Mutating a minibinder against a Bacteroidota host attachment protein

The target is a host attachment protein from Bacteroidota, possibly a single domain of it.

Target sequence: MKTTKKLGIWMDHSMAHLMEFTSKHFEIETIESKLNNQEKNTNSAKSENSNFSKEKKQLFDYYKKIGEAIKNYKRVILFGPTDAKIELFNFLSEDTRFLKIKFEIKDTDKMTENQQHSFVKEYFSRA

Starting binder sequence: NEEEEEALDALLRALYVIANIPGMSPEQKAELIARRLRRFLEYVARIRAEEAEEGSHGRRRRR

Predicted complex (target, then binder):
């Protein structure tokens, strides 16, 4: 019987929890966006253009890192509370390396780590 | 061809994902679907070109 590489990703614009589903163990990796670093400090109107370009690059790098981590998986379920999962899906769709991955997307509320783990286990245990 | 079949299956799932994006107009969804189909066709064309090159390497030497 073949094993299919399966991954669940809970994510928003700040971080992604990658949860590999295997027959023996449930492994977790976290990838963080640098955007979460300090952008609460809001008072710099003059640097609007510079900050916009930096933020776009940081999101691009964040999605690129996620792509490199998932490129060898066959099935990926993306879930979470923000549009980040849709943005990632569209970002990866431009690159033929990801065209063989079966993606699903589920819109969910915020979840604890235990809820995230349960979601992934239930999702992949059905098939 | 296994590569094409896997990409086709992934394409069909991707179309389902796009169709169900909340808050997106039908026109925007159609544009995303068209772009996804183009990427799929580019991928298939690349595989077919690779197969054609392999076939030419298998031809007999010039007489």
């Amino acid at each position: 019987m073949k094993t299919t590489k399966k991954l669940g990703i809970w994510m928003d614009h700040s971080m992604a929890h990658l949860m590999e589903f295997t027959s023996k163990h449930f492994e977790i990796e976290t990838i963080e966006s640098k955007l979460n670093n300090q952008e609460k400090n809001t008072n710099s109107a003059k640097s609007e253009n510079s900050n916009f370009s930096k933020e776009k690059k940081q999101l691009f790098d964040y999605y690129k890192k996620i792509g490199e981590a998932i490129k060898n998986y066959k099935r990926v379920i993306l879930f979470g509370p923000t549009d980040a999962k849709i943005e990632l899906f569209n970002f990866l769709s431009e690159d033929t390396r990801f065209l063989k991955i079966k993606f699903e997307i589920k819109d969910t509320d915020k979840m604890t780590e235990n809820q995230q783990h349960s979601f992934v286990k239930e999702y992949f245990s059905r098939a | 061809n296994e590569e094409e079949e896997e990409a086709l299956d992934a394409l069909l799932r991707a179309l389902y994902v796009i169709a169900n994006i909340p808050g997106m107009s039908p026109e925007q969804k159609a544009e995303l679907i068209a772009r996804r189909l183009r990427r799929f066709l580019e991928y298939v064309a690349r595989i077919r070109a690779e197969e054609a090159e392999e076939g030419s390497h298998g031809r007999r030497r010039r007489r």

All structures and binding effects described here are computed predictions, and none has been measured.

The first variant carries Y43N in the binder's second helix, where the tyrosine rests against target T96 and L99. The mutation is predicted to be highly damaging. No reliable binding pose emerges, possibly because the small, polar asparagine cannot cover the surface that the ring covers.

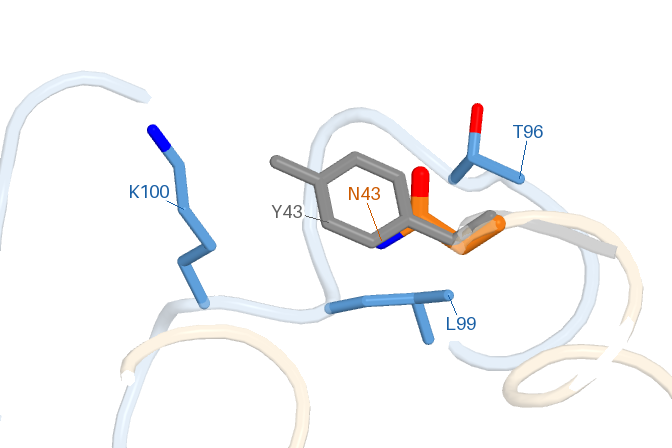
Y43N laid onto the earlier pose near target T96, L99 and K100, with the old side chain gray, the new one orange and target residues blue. Only one of the repeated predictions is pictured each time, with dashes for its possible hydrogen bonds; a bond that most other predictions lack is treated as absent in the text.

Next, A14M and L32H change an alanine that sits against target F89 and a leucine that grazes target N90. Together they are predicted to destabilize the complex severely. The binder has no dependable placement, and this variant alone cannot show which mutation is responsible.

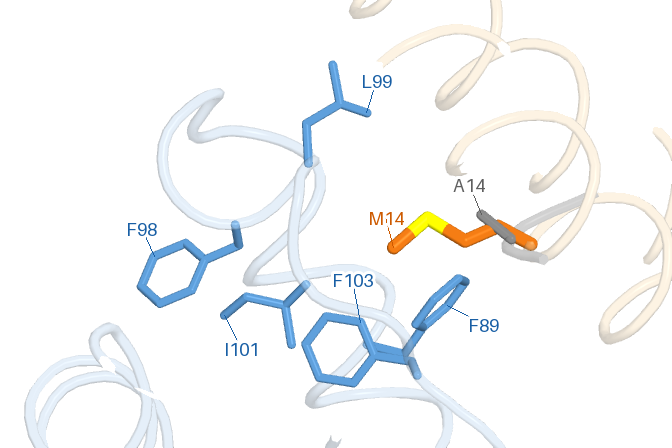
A14M among target F89, F98, L99, I101 and F103.

R36T replaces a second-helix arginine that hydrogen bonds to target S93 and leans on L99. The predicted effect is strongly deleterious. The pose becomes uncertain, and a plausible reason is that threonine is too short to make those contacts.

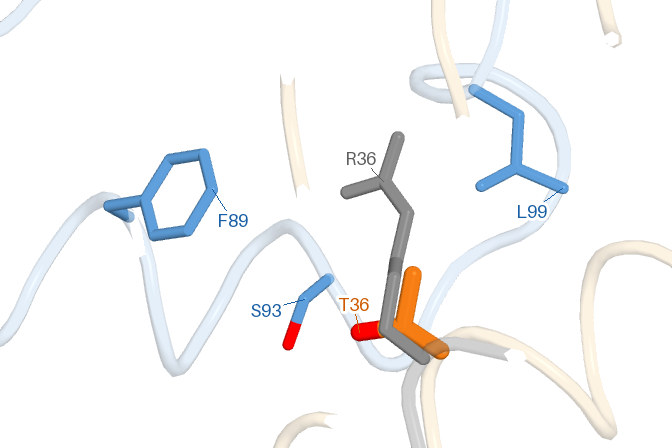
R36T beside target F89, S93 and L99.

In the first helix, A10L changes an alanine that lies against target K100. It is predicted to be very damaging. With no trustworthy pose to inspect, one can only infer that the helix approaches the target too closely here to fit leucine.

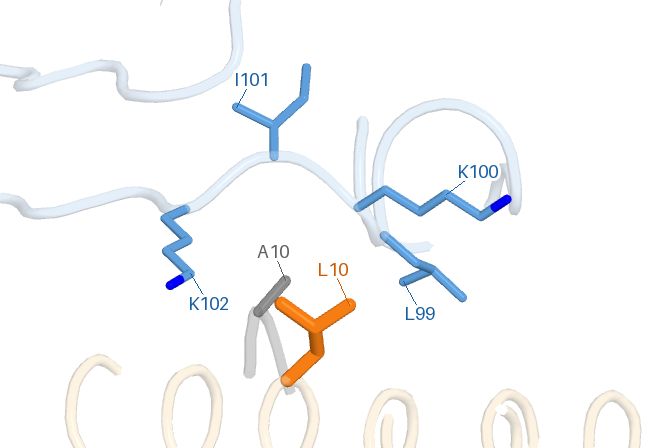
A10L facing target L99, K100, I101 and K102.

Its neighbor, binder D9, touches target K102 and forms a salt bridge with it. D9Q is predicted to be neutral, so the starting sequence remains the best design so far. Glutamine keeps the contact without the charge pair, suggesting that this salt bridge adds little.

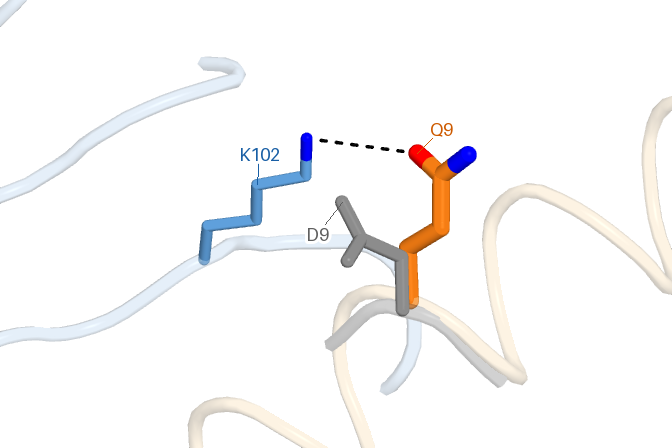
D9Q next to target K102.

R36D puts an acid in place of the arginine that reaches target S93 and L99. A large destabilization of the complex is predicted. As with threonine, no convincing pose is found, so losing the long arginine may matter more than gaining a negative charge.

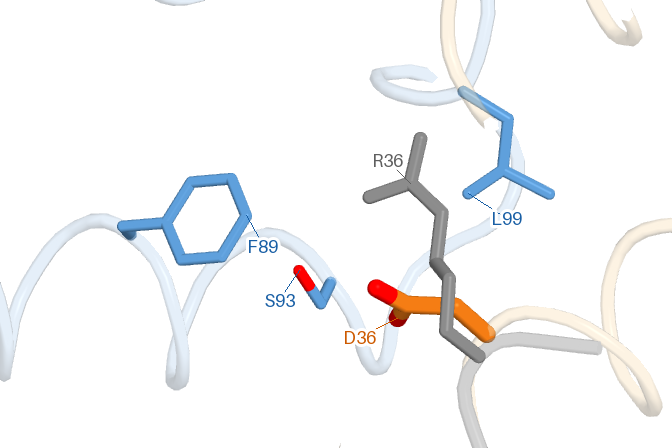
R36D laid onto the earlier pose, with target F89, S93 and L99.

Another variant combines R13N and R39T. Binder R13 contacts target K102 and pairs with E104, while binder R39 lies against target E94 and L99 and forms a salt bridge with E94. The pair is predicted to be tolerated, with no gain, and is not kept. N13 still touches K102 and hydrogen bonds to the target F103 backbone, and T39 bonds to the target S93 backbone while contacting T96 and L99. Binder R35 and R36 also gain contacts, although D9 loses its packing against K102. The new interactions may roughly offset the lost salt bridges.

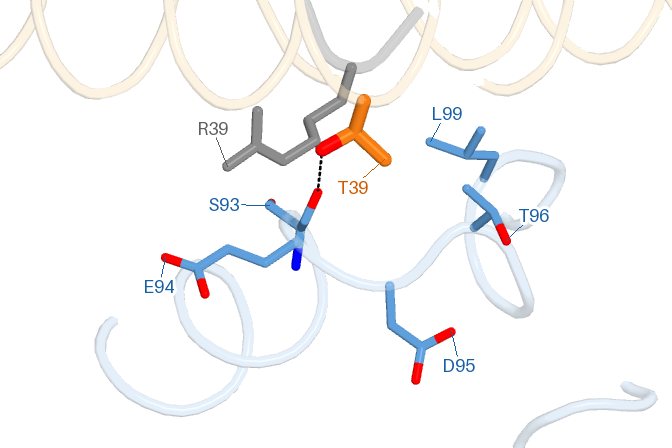
R39T with target S93, E94, D95, T96 and L99.

N1S with R39Q changes the binder's first residue, which has no lasting target contact, and the same arginine at target E94 and L99. This variant is predicted to be deleterious. S1 stays free, while Q39 touches target S93, E94 and L99 and bonds to the S93 backbone. The salt bridge goes, and binder A14 loses contact with target F89. Either loss could contribute, though the two mutations are not separated.

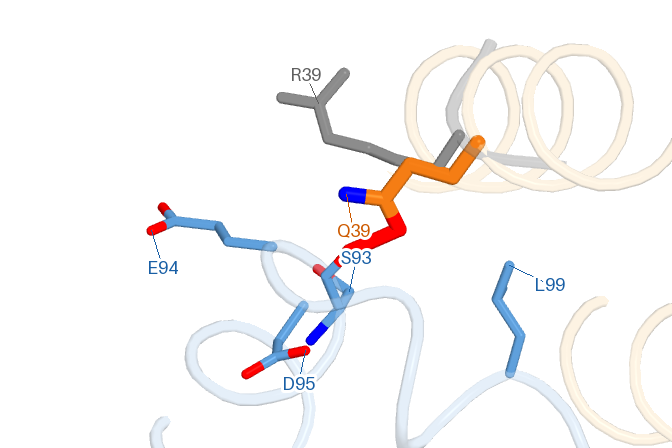
R39Q with target S93, E94, D95 and L99.

E3A and R39V replace binder residues that form salt bridges with target K100 and E94, respectively. The combination is predicted to destabilize the complex. A3 only brushes K100, and V39 sits against target E94 and T96. Binder R35 and Y43 gain contacts, while E6 stops packing against K100. Giving up both charge pairs may cost more than the new contacts return.

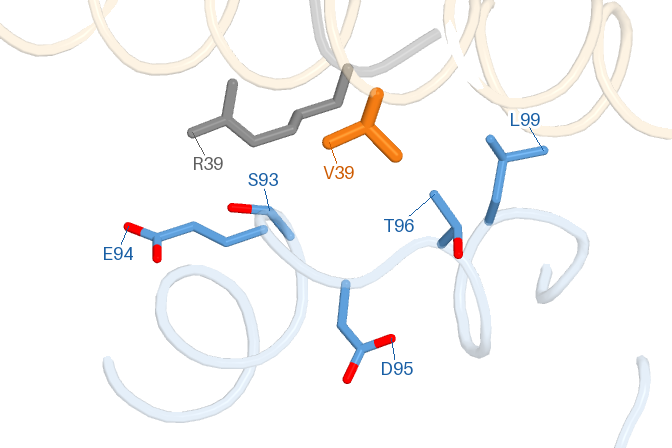
R39V near target S93, E94, D95, T96 and L99.

H57P alters a third-helix histidine that makes no persistent contact with the target. It is predicted to be neutral and is not carried forward. Proline makes no such contact either, and its tendency to break helices probably matters little this near the chain's end.

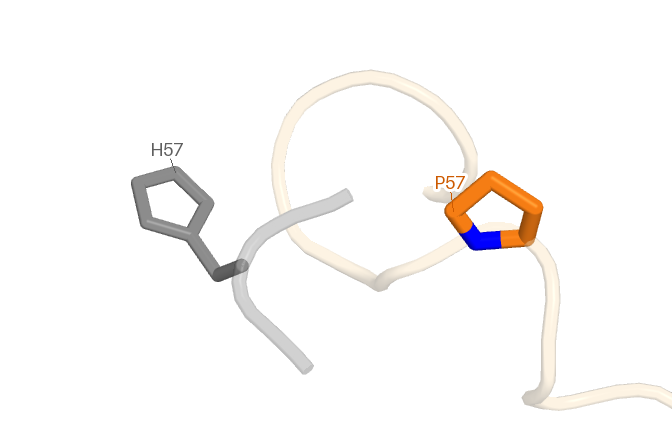
H57P with the old binder laid onto the new pose and no target residue close enough to draw.

A14M is now made alone, at the alanine facing target F89. The prediction is that it is severely damaging. The binder again lacks a reliable pose, so methionine does this even without L32H, perhaps because it is too long for the space.

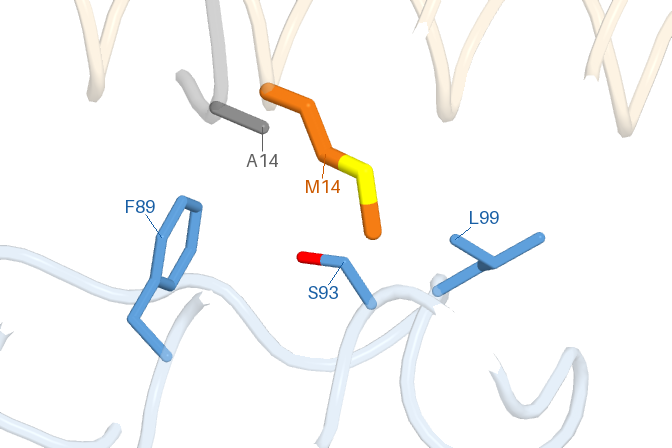
A14M near target F89, S93 and L99.

A14N gives that same alanine beside target F89 an amide side chain. It is predicted to stabilize the complex, and this variant becomes the best design so far. N14 contacts target F89 and F103 and hydrogen bonds to the backbone of I101 and F103. Binder R36 also settles against target F89 and S93 and bonds to the F89 backbone. Asparagine seems short enough to fit and, unlike methionine, can satisfy backbone groups where a target loop runs into a strand.

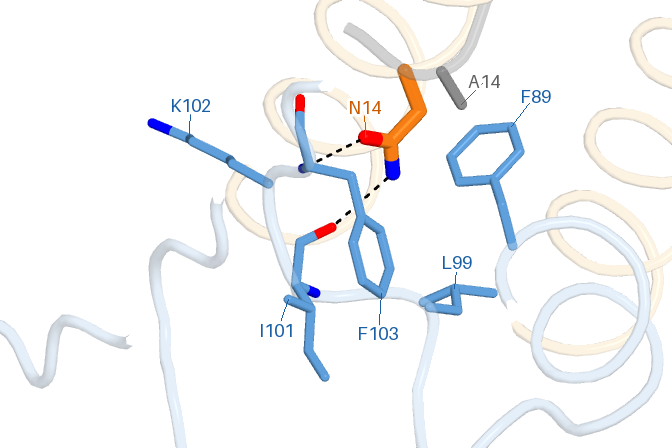
A14N among target F89, L99, I101, K102 and F103.

On that background, I18T and N20R change an isoleucine resting on target F89 and an asparagine with no steady partner on the target. The pair is predicted to be advantageous, and both join N14 in the best design so far. T18 only skims F89, R20 finds no lasting contact, and binder Y43 loses a hydrogen bond to target K100. These contacts do not explain the gain, and neither mutation can be credited alone.

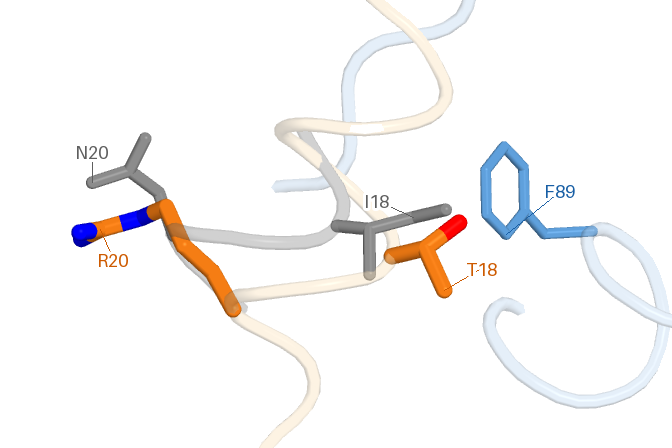
I18T and N20R with target F89.

E6Q removes the charge from a first-helix glutamate that pairs with target K74. The mutation is predicted to be tolerated without benefit, so E6 stays. Q6 makes only glancing contact with target K74 and K100. Meanwhile binder R13 gains a salt bridge to target E104 and binder R35 a hydrogen bond to target S93, which may compensate.

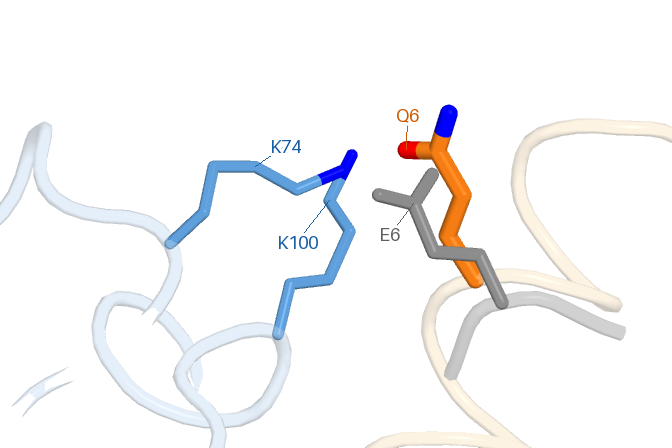
E6Q near target K74 and K100.

D9N and A10E change the aspartate paired with target K102 and the alanine against target K100. They are predicted to be strongly deleterious. No credible pose results. Since D9Q is tolerated and A10L is not, crowding at position 10 is the likelier cause, even with lysines nearby to attract a glutamate.

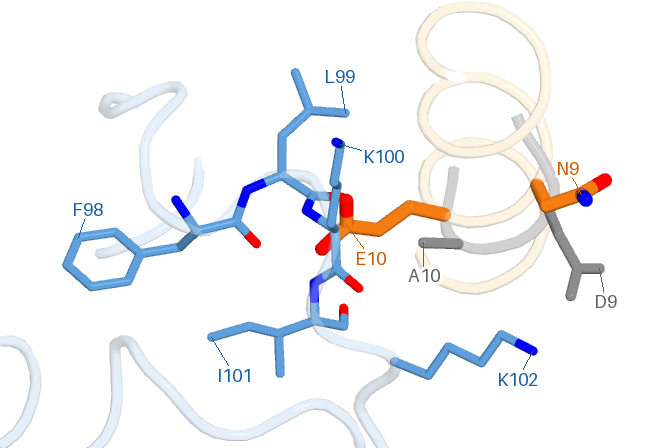
A10E and D9N laid onto the earlier pose, with target F98, L99, K100, I101 and K102.

L32F comes with R36G. In the best design so far, L32 contacts target N90, and R36 lies against target F89 and S93 and bonds to the F89 backbone. This variant is predicted to destabilize the complex greatly. F32 reaches both F89 and N90, but G36 holds no contact, and binder D9 loses its packing on target K102. The other substitutions at position 36 point to the missing arginine, and glycine may also loosen the helix.

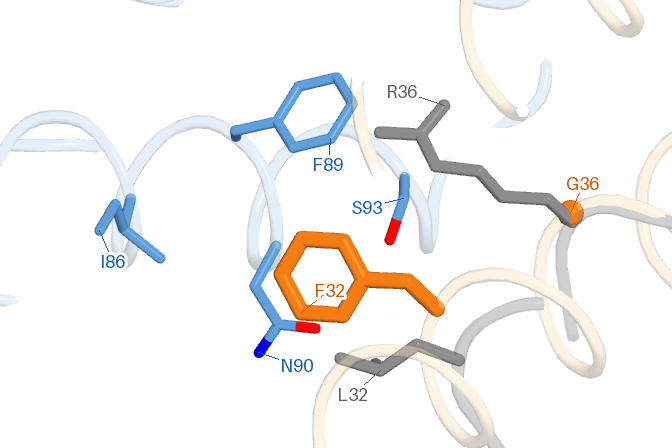
L32F and R36G with target I86, F89, N90 and S93.

R39V is then made by itself, replacing an arginine that now touches target T96 and bonds to the E94 backbone. It is predicted to be beneficial and is kept. V39 nestles against E94 and T96, while binder R35 and Y43 gain hydrogen bonds to target S93 and K100, respectively. In this background R39 has no salt bridge to lose, so compact packing may be a good trade. The earlier result with valine could reflect either E3A or the different background.

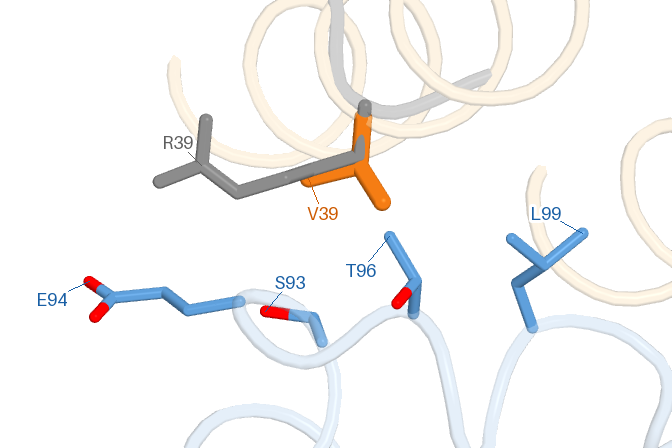
R39V with target S93, E94, T96 and L99.

The best design overall carries A14N, I18T, N20R and R39V, and is predicted to form a far more favorable complex than the starting binder.

Final binder sequence: NEEEEEALDALLRNLYVTARIPGMSPEQKAELIARRLRVFLEYVARIRAEEAEEGSHGRRRRR

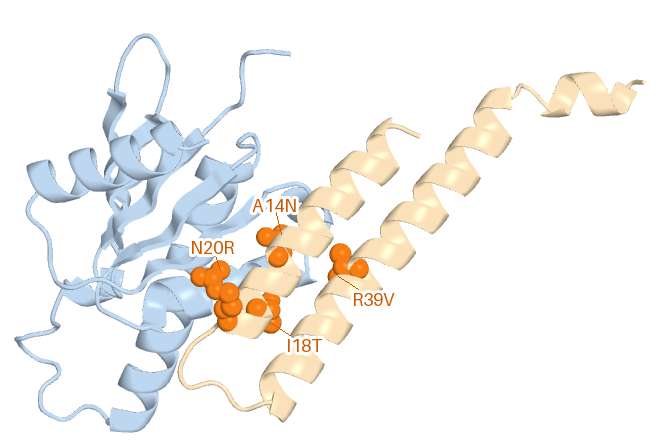
The whole final complex, with the target pale blue, the binder pale orange and side chains that differ from the start as orange spheres.

For this target, the predictions favor two binder helices that cover target F89 and the stretch from L99 to I105. On the first helix they favor a small alanine at position 10 and an asparagine at 14 that can bond to the target backbone. Binder V17 and I21 add hydrophobic contacts around target F89, though neither is varied, and T18 and R20 are supported only as a pair. On the second helix they favor the long arginine at 36, the aromatic tyrosine at 43 and, with the other kept mutations present, a compact valine at 39.

The binder's negative charges at positions 6 and 9 each appear dispensable. What the predictions disfavor is a larger side chain at 10, methionine at 14, and short replacements for R36 or Y43.